# Minibinder variants against a Gemmatimonadota thioredoxin family protein

The starting design was an 88-residue helical minibinder directed at a thioredoxin family protein from Gemmatimonadota.

Target sequence: MLDWGNMRDRFESGLTFQEMLSTVRKNEELWTAVYDRATVPDSLVEAVESLGGPWHLLALSEDWCGDAVNLLPVLERLAERAGNLDLRILSRDDNPDLMDAYLTGGTSRSIPVVILLDGDFEEQDWWGPRPSPLQHWVRGEGLSLESPERYRHIRRYYARDKGRTFLTEIVDMIAGAYDGQAVTSR

Starting design: MSVREELISLNKEFLKYFKEGDLENAAKVDQKIALLVRDNGITEGIDDADEGLLYFVQNYFLNGGKIDESVKEFVIEKVEEYIKFLES

Computed backbone of the complex, before any changes:
């Protein structure tokens, strides 16, 4: 049934961010608090709006995920401001076939995952599970720390970065897809 | 009262509750701060200076309303820096 290159039906089965918020049972206050305070630089809105579209972002997430709670609300704010971008969210645990297509390092069911679809809902690229500098730290220096200390470092990173590196990486991914379309439109 | 003056007042109120260990009221004041910034479109510089408040929110809600001493010291330091920034 699924066209692995075309994901319209899968995207349309996802929840809007506000619908997802209404279903949250873990970290409810934090999901709301990050969304309420999230801000997006005007330059990132302008950058994504210059990249054609429409673009559709399909995220895999769970309400208990400490990375997703800091990232997806900020992405929603970008999508709300950019006229060519929208976001839908699916449960990782309810969509194992989709999750297994987007494994971190080819092996790990790490979330969040963000799948980029073009205006025809054809898959272009994907992102996950953390901003590159943080993920590099987690896989290196962070491995030597006890778990509570490692998670305190991750939370501090998000408090300082405010999802800005994540948004930049998402916009860069869209730019790559946009440039690829220009080359392959022949 | 200006939005900047209101932010100063709210951050001082946050610190009062936070230092007293009244984390529930501190969280309510933090929410007022966040909405005030968002509703008035204040992003440049204000965003960068509020690191302490977001760190409080993350630790408070992810740890079941508990804050350890190292987190507490960091939050106080950064909110005090934020107040100084707002007053400058």
């Amino acid at each position: 049934m699924l066209d692995w290159g075309n994901m319209r039906d899968r995207f349309e089965s996802g929840l809007t961010f506000q619908e997802m918020l209404s279903t949250v049972r873990k970290n409810e206050e934090l999901w709301t608090a990050v969304y309420d305070r999230a801000t997006v630089p005007d330059s990132l809105v302008e950058a994504v709006e210059s990249l054609g579209g429409p673009w559709h972002l399909l995220a895999l997430s769970e309400d208990w995920c400490g990375d997703a709670v800091n990232l997806l609300p900020v992405l929603e704010r970008l999508a709300e401001r950019a006229g060519n971008l929208d976001l839908r969210i699916l449960s990782r645990d309810d969509n194992p076939d989709l999750m297994d297509a987007y494994l971190t390092g080819g092996t790990s069911r790490s979330i969040p995952v963000v799948i980029l679809l073009d205006g025809d809902f054809e898959e272009q690229d994907w992102w996950g599970p953390r901003p590159s500098p943080l993920q590099h730290w987690v896989r290196g220096e962070g491995l030597s720390l006890e778990s509570p200390e490692r998670y305190r470092h991750i939370r501090r990173y998000y408090a300082r970065d405010k999802g800005r590196t994540f948004l930049t990486e998402i916009v860069d991914m869209i730019a790559g897809a946009y440039d690829g379309q220009a080359v392959t439109s022949r | 009262m200006s939005v900047r003056e209101e932010l100063i007042s709210l951050n001082k109120e946050f610190l009062k509750y936070f230092k007293e260990g009244d984390l529930e009221n501190a969280a309510k004041v933090d929410q007022k701060i966040a909405l005030l910034v968002r509703d008035n479109g204040i992003t440049e510089g204000i965003d960068d200076a509020d690191e302490g408040l977001l760190y409080f929110v993350q630790n408070y809600f992810l740890n079941g309303g508990k804050i350890d001493e190292s987190v507490k010291e960091f939050v106080i330091e950064k909110v005090e820096e934020y107040i100084k920034f707002l007053e400058s």

All structures, and all judgments of whether a mutation strengthened, weakened or preserved binding, were computed rather than measured.

Binder helix 3 lay across an arginine-rich surface. Its Leu54, Tyr55 and Leu62 rested against target Leu30, Arg37, Arg155, Arg156 and Ala159, while its Asp47 and Glu51 paired with target Arg164 and Arg160. From binder helix 2, Asp30 and Arg38 formed salt bridges with target Arg37 and Asp36. Each variant was made from, and compared with, the current lead, initially this design.

## Q31K+F61Y

The Q31K+F61Y variant was predicted to bind far more tightly than the starting design and became the current lead. Binder Tyr61 lay against target Glu29 and Leu30, as the phenylalanine had. Binder Gln31 had grazed target Asp36, whereas Lys31 found no lasting partner. A like-charge approach between binder Lys78 and target Arg160 disappeared, but the contacts did not explain so large a gain.

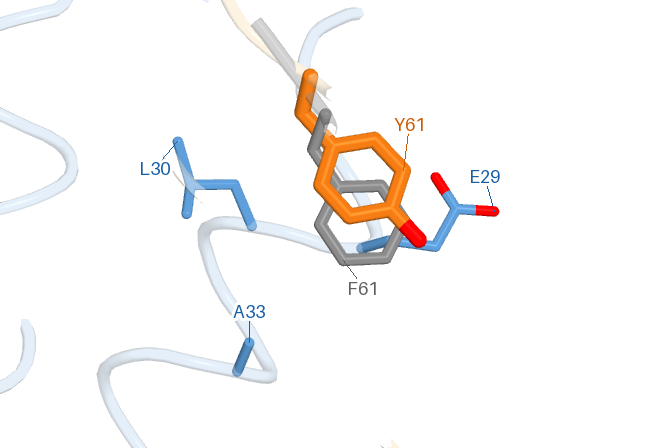
F61Y beside target Glu29, Leu30 and Ala33, with the old side chain gray, the new one orange and target residues blue. The close-ups each come from a single predicted structure, whose polar contacts are dashed; the text counts only contacts that most of the models share.

## E51W+N59Y

E51W+N59Y was modelled as a weaker binder than the current lead. Binder Trp51 extended from target Arg160 onto Ala159 and Arg156, while binder Tyr59 gave up a hydrogen bond to target Arg155. Binder Asp47 also lost its links to target Lys162 and Arg164. The added aromatic contact may not have repaid these polar losses.

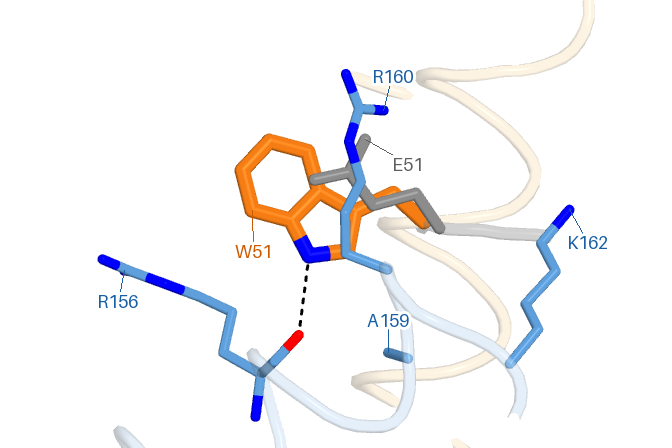
E51W with target Arg156, Ala159, Arg160 and Lys162.

## L53W+L54V

For L53W+L54V, the computed effect on binding was unfavorable. Binder Trp53 only brushed target Arg37, like the leucine before it. Binder Val54 still met target Arg37 and Ala159, but binder Asp47 lost its polar links. Valine, shorter and less suited to helices than leucine, may have seated helix 3 less well.

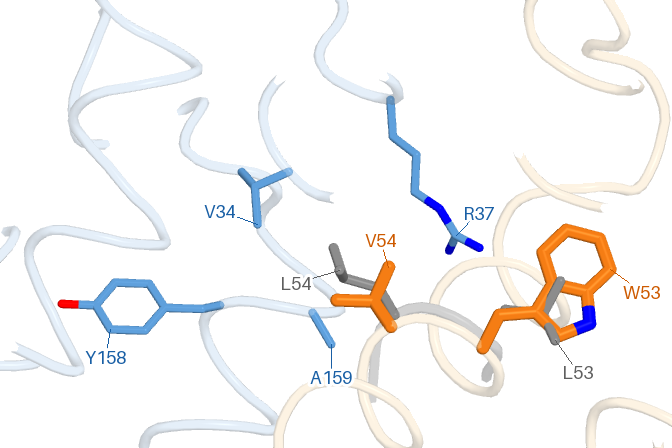
L53W+L54V with target Val34, Arg37, Tyr158 and Ala159.

## D50F+Y55A

After D50F+Y55A, predicted binding deteriorated sharply. Binder Tyr55 had lain along target Arg155 and Arg156 and hydrogen-bonded to the backbone of target Arg152; alanine scarcely reached target Ala159. Binder Phe50 touched target Arg37 but could not keep the aspartate's salt bridge. Either loss could have contributed.

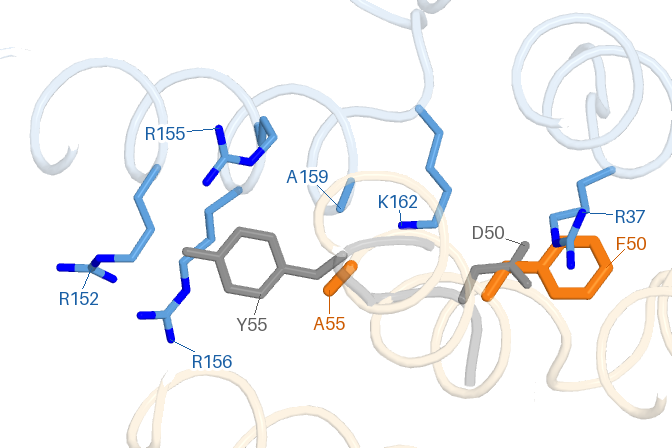
D50F+Y55A with target Arg37, Arg152, Arg155 and Arg156.

## D30W+F74D

The D30W+F74D variant was expected to bind less tightly than the current lead. Binder Trp30 traded a salt bridge with target Arg37 for packing against that residue and target Ala33. Binder Asp74 made the reverse trade at target Arg156. Adding an acid was apparently no guarantee of benefit, even on this basic surface.

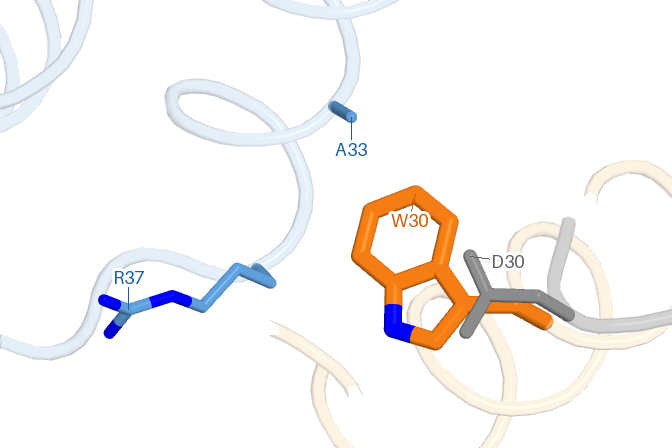
D30W with target Ala33 and Arg37.

## D30A+E51D

D30A+E51D was a much weaker binder in the predictions. Binder Ala30 lost the salt bridge to target Arg37. Binder Asp51 paired with target Arg160 and Lys162, but binder Lys78 again approached the like charge of target Arg160. Both variants lacking binder Asp30 fared poorly, suggesting that its bridge mattered, though neither isolated it.

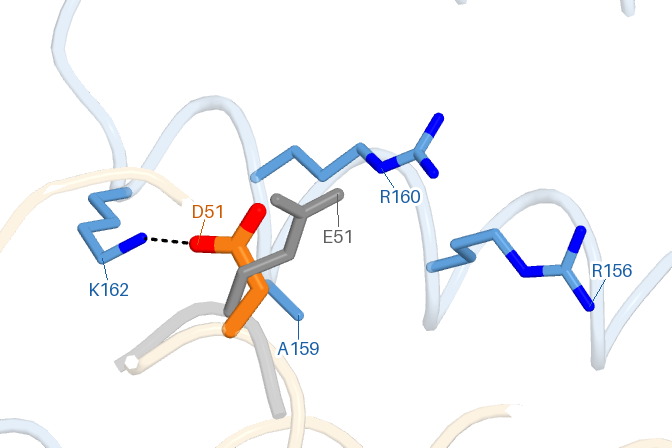
E51D with target Arg156, Ala159, Arg160 and Lys162.

## E51A+V71R

The computed call on E51A+V71R was strongly unfavorable. Binder Glu51 and Val71 had rested against target Arg160 and Arg152, respectively. The variant could not be placed reliably, so its contacts were unknown. Removing an acid and adding a base opposite these arginines may have caused repulsion.

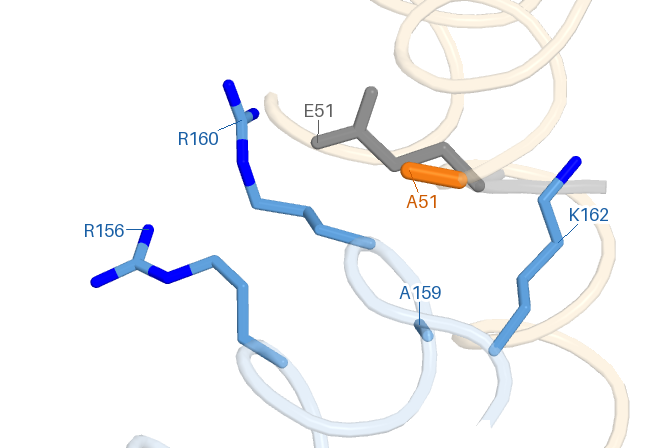
E51A with target Arg156, Ala159, Arg160 and Lys162.

## N59E+D68G

With N59E+D68G, modelled binding deteriorated. Binder Glu59 replaced a hydrogen bond to target Arg155 with a salt bridge. However, target Arg152 lost both its bridge to binder Asp68 and its contact with binder Val71. Glycine may have loosened the binder loop there.

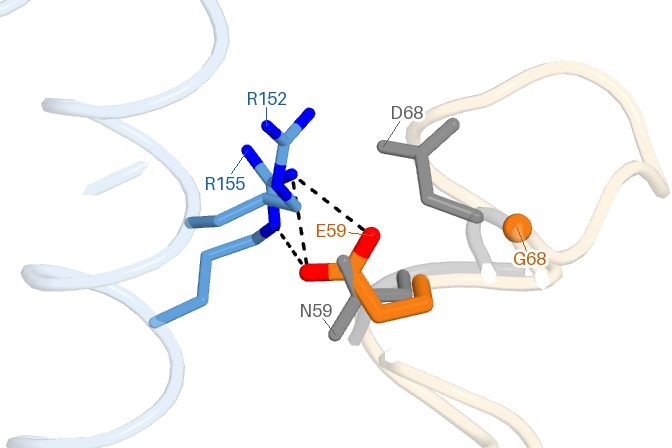
N59E+D68G with target Arg152 and Arg155.

## N63D+D68E

The N63D+D68E variant was predicted to bind more tightly and became the current lead. Binder Asn63 had hardly reached target Arg155, whereas Asp63 formed a salt bridge with it. Binder Glu68 stayed against target Arg152 without the former bridge. The new charge pair was a plausible source of the gain, although neither mutation was tested alone.

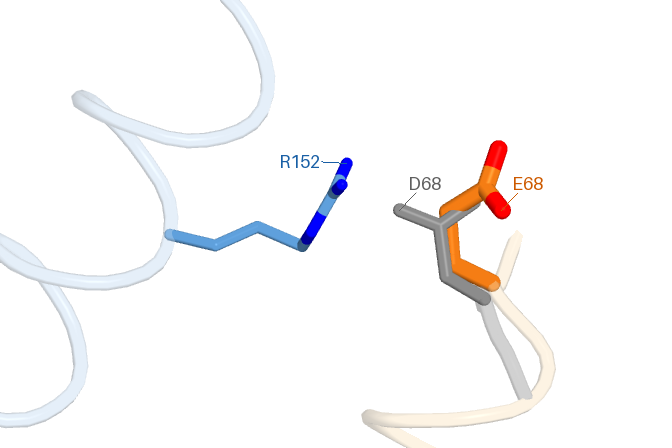
D68E with target Arg152.

## V57D+Y61I

V57D+Y61I was computed to be a weaker binder than the current lead. Binder position 57 left target Leu30 for a salt bridge with target Arg37, while binder Ile61 still met target Glu29 and Leu30. Thinner nonpolar cover over that leucine, or the cost of partly burying an aspartate, may have been responsible.

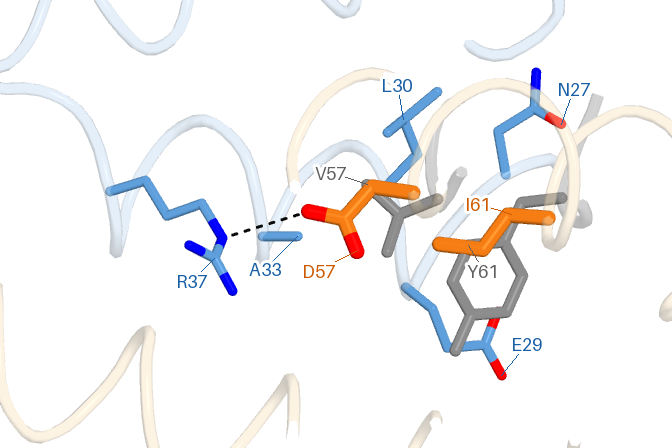
V57D+Y61I with target Glu29, Leu30, Ala33 and Arg37.

## L54Y+Q58E

The predicted effect of L54Y+Q58E was neutral, and it was not carried forward. Binder Tyr54 kept the leucine's contacts, reached target Tyr158 and Lys162, and hydrogen-bonded to target Asn70. Binder Glu58 lost a hydrogen bond to the backbone of target Arg155, and binder Glu51 lost its bridge to target Arg160. Gains and losses may have cancelled.

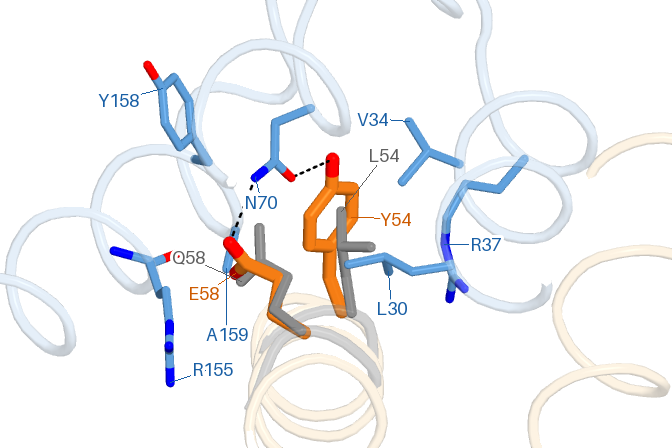
L54Y+Q58E with target Arg37, Asn70, Arg155 and Tyr158.

## R38D+E51Q

Following R38D+E51Q, computed binding deteriorated greatly. Binder Asp38 turned a like-charge approach to target Arg77 into a salt bridge, but gave up the arginine's bridge to target Asp36. Binder Gln51 stayed against target Ala159 and Arg160 without a charge pair. The original bridges may together have outweighed the new one.

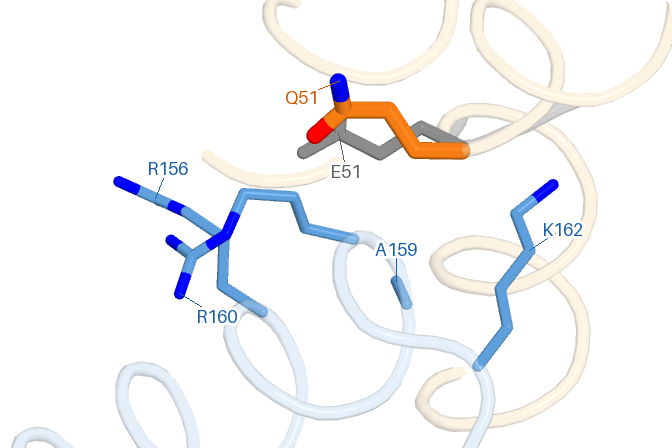
E51Q with target Arg156, Ala159, Arg160 and Lys162.

## R38H+N59E

The R38H+N59E variant was expected to bind far less tightly than the current lead. Binder His38 leaned on target Arg77, abandoning target Asp36. Binder Glu59 paired with target Arg155, while binder Tyr55 lost its hydrogen bond to target Arg152. Both N59E and loss of binder Arg38 had featured in earlier setbacks, so the blame could not be divided.

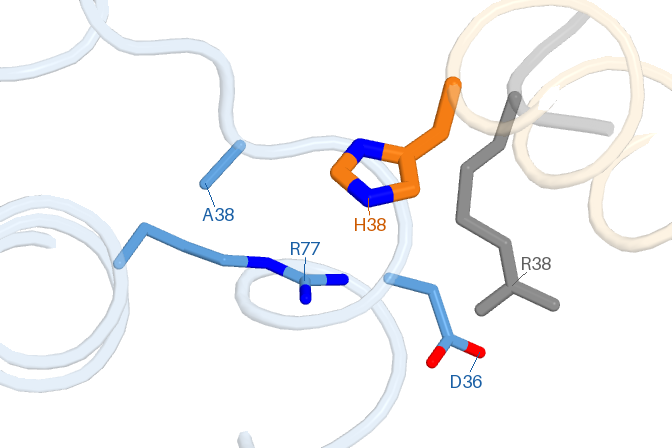
R38H with target Asp36, Ala38 and Arg77.

## Q58N+I67V

Q58N+I67V was modelled as a stronger binder and became the current lead. Binder Asn58 kept the hydrogen bond to target Asn70, lost that to the backbone of target Arg155, and newly touched target Leu30. Binder position 67 had no persistent target contact before or after. Binder Leu53 and Leu54 gained contact with target Arg37 and Val34, respectively, suggesting that helix 3 had settled closer.

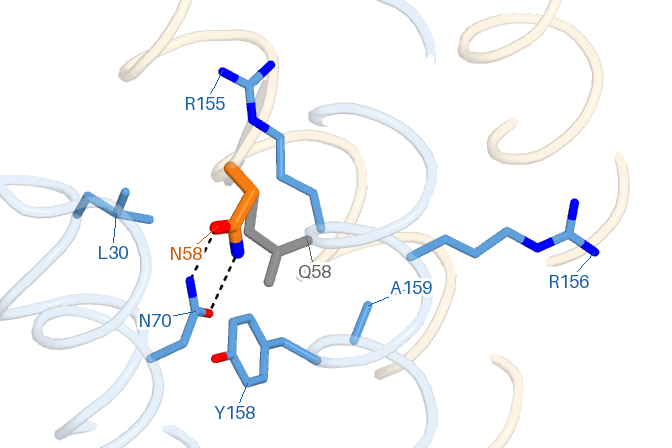
Q58N with target Leu30, Asn70 and Arg155.

## D50V+E51T

For D50V+E51T, the computed call was neutral, and the current lead stayed. Salt bridges to target Arg37 and Arg160 disappeared. Target Lys162, however, gained packing from binder Val50, a hydrogen bond from binder Thr51 and a salt bridge from binder Asp47, which may have compensated.

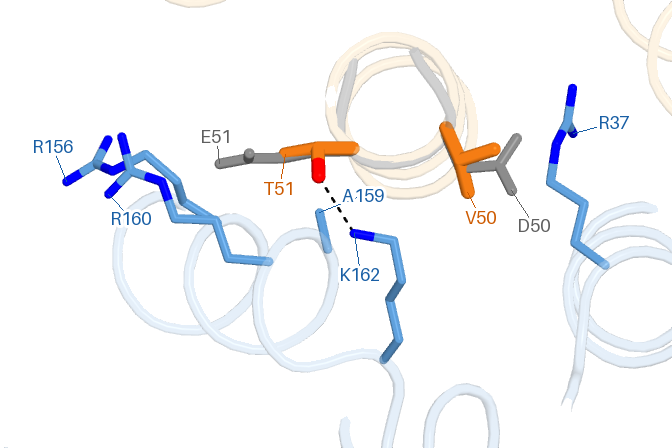
D50V+E51T with target Arg37, Ala159, Arg160 and Lys162.

## D47Q+N58S

After D47Q+N58S, predicted binding remained comparable, and the mutations were not kept. Binder Gln47 lost the polar links to target Lys162 and Arg164. Binder Ser58 still touched target Arg155 but no longer reached target Leu30 or Asn70. The contacts did not explain why these losses were tolerated.

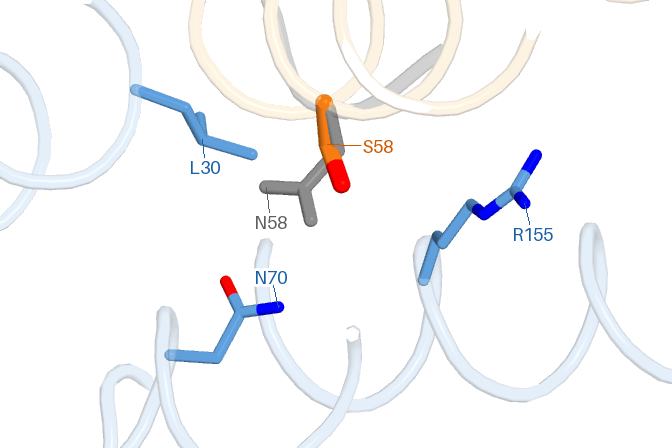
N58S with target Leu30, Asn70 and Arg155.

## Y55A+V57F

The Y55A+V57F variant was predicted to bind less tightly than the current lead. Binder Ala55 gave up the tyrosine's packing along target Arg155 and Arg156, and binder Phe57 only skimmed target Leu30, where valine had fitted. New salt bridges elsewhere apparently could not replace that packing.

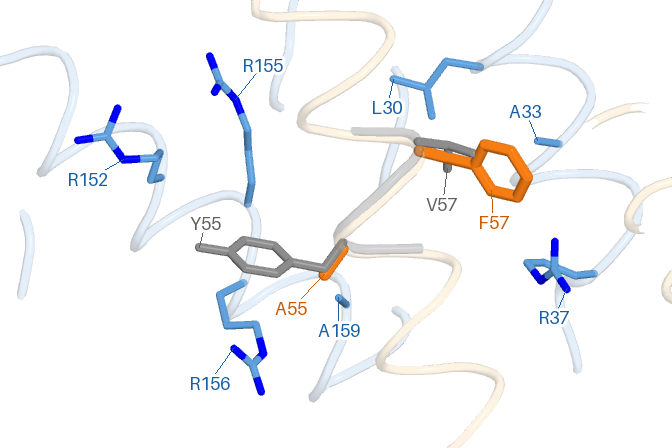
Y55A+V57F with target Leu30, Ala33, Arg155 and Arg156.

## The final design and what the target wants

The best design overall carried Q31K+F61Y, N63D+D68E and Q58N+I67V. It was predicted to bind far better than the start, with a confidently modelled interface.

Final sequence: MSVREELISLNKEFLKYFKEGDLENAAKVDKKIALLVRDNGITEGIDDADEGLLYFVNNYYLDGGKVEESVKEFVIEKVEEYIKFLES

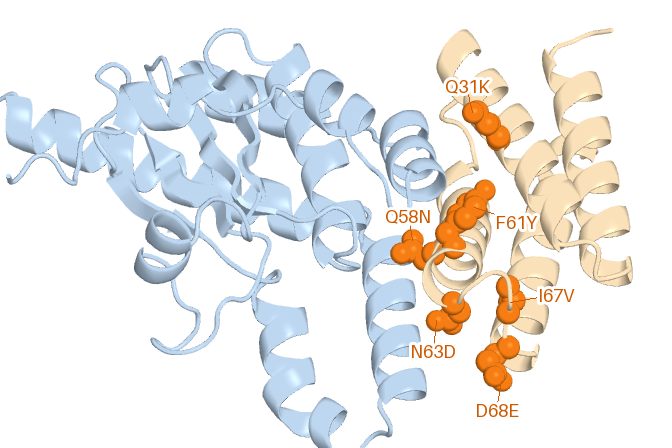
The final complex, with the target pale blue, the binder pale orange and side chains that differ from the start as orange spheres.

The predictions favored a well-packed helix 3 bordered by charge pairs, though paired mutations left each residue's role an inference. At the center, binder Leu54 spanned target Val34, Arg37 and Ala159, and binder Tyr55 laid its ring along target Arg155 and Arg156. Binder Val57, Tyr61 and Leu62 gave target Leu30 nonpolar cover, beside a small polar residue at binder position 58. Around them, the favored pairs were binder Asp30 with target Arg37, binder Arg38 with target Asp36, and binder Asp63 with target Arg155.

The binder's acids at 47, 50 and 51 were replaceable in some combinations, although most variants altering Glu51 fared worse. Binder changes that the predictions disfavored, in the pairs tried, included shrinking Leu54 or Tyr55, replacing Asp30, Arg38 or Asn59, and placing charge or bulk at 57, glycine at 68 or arginine at 71.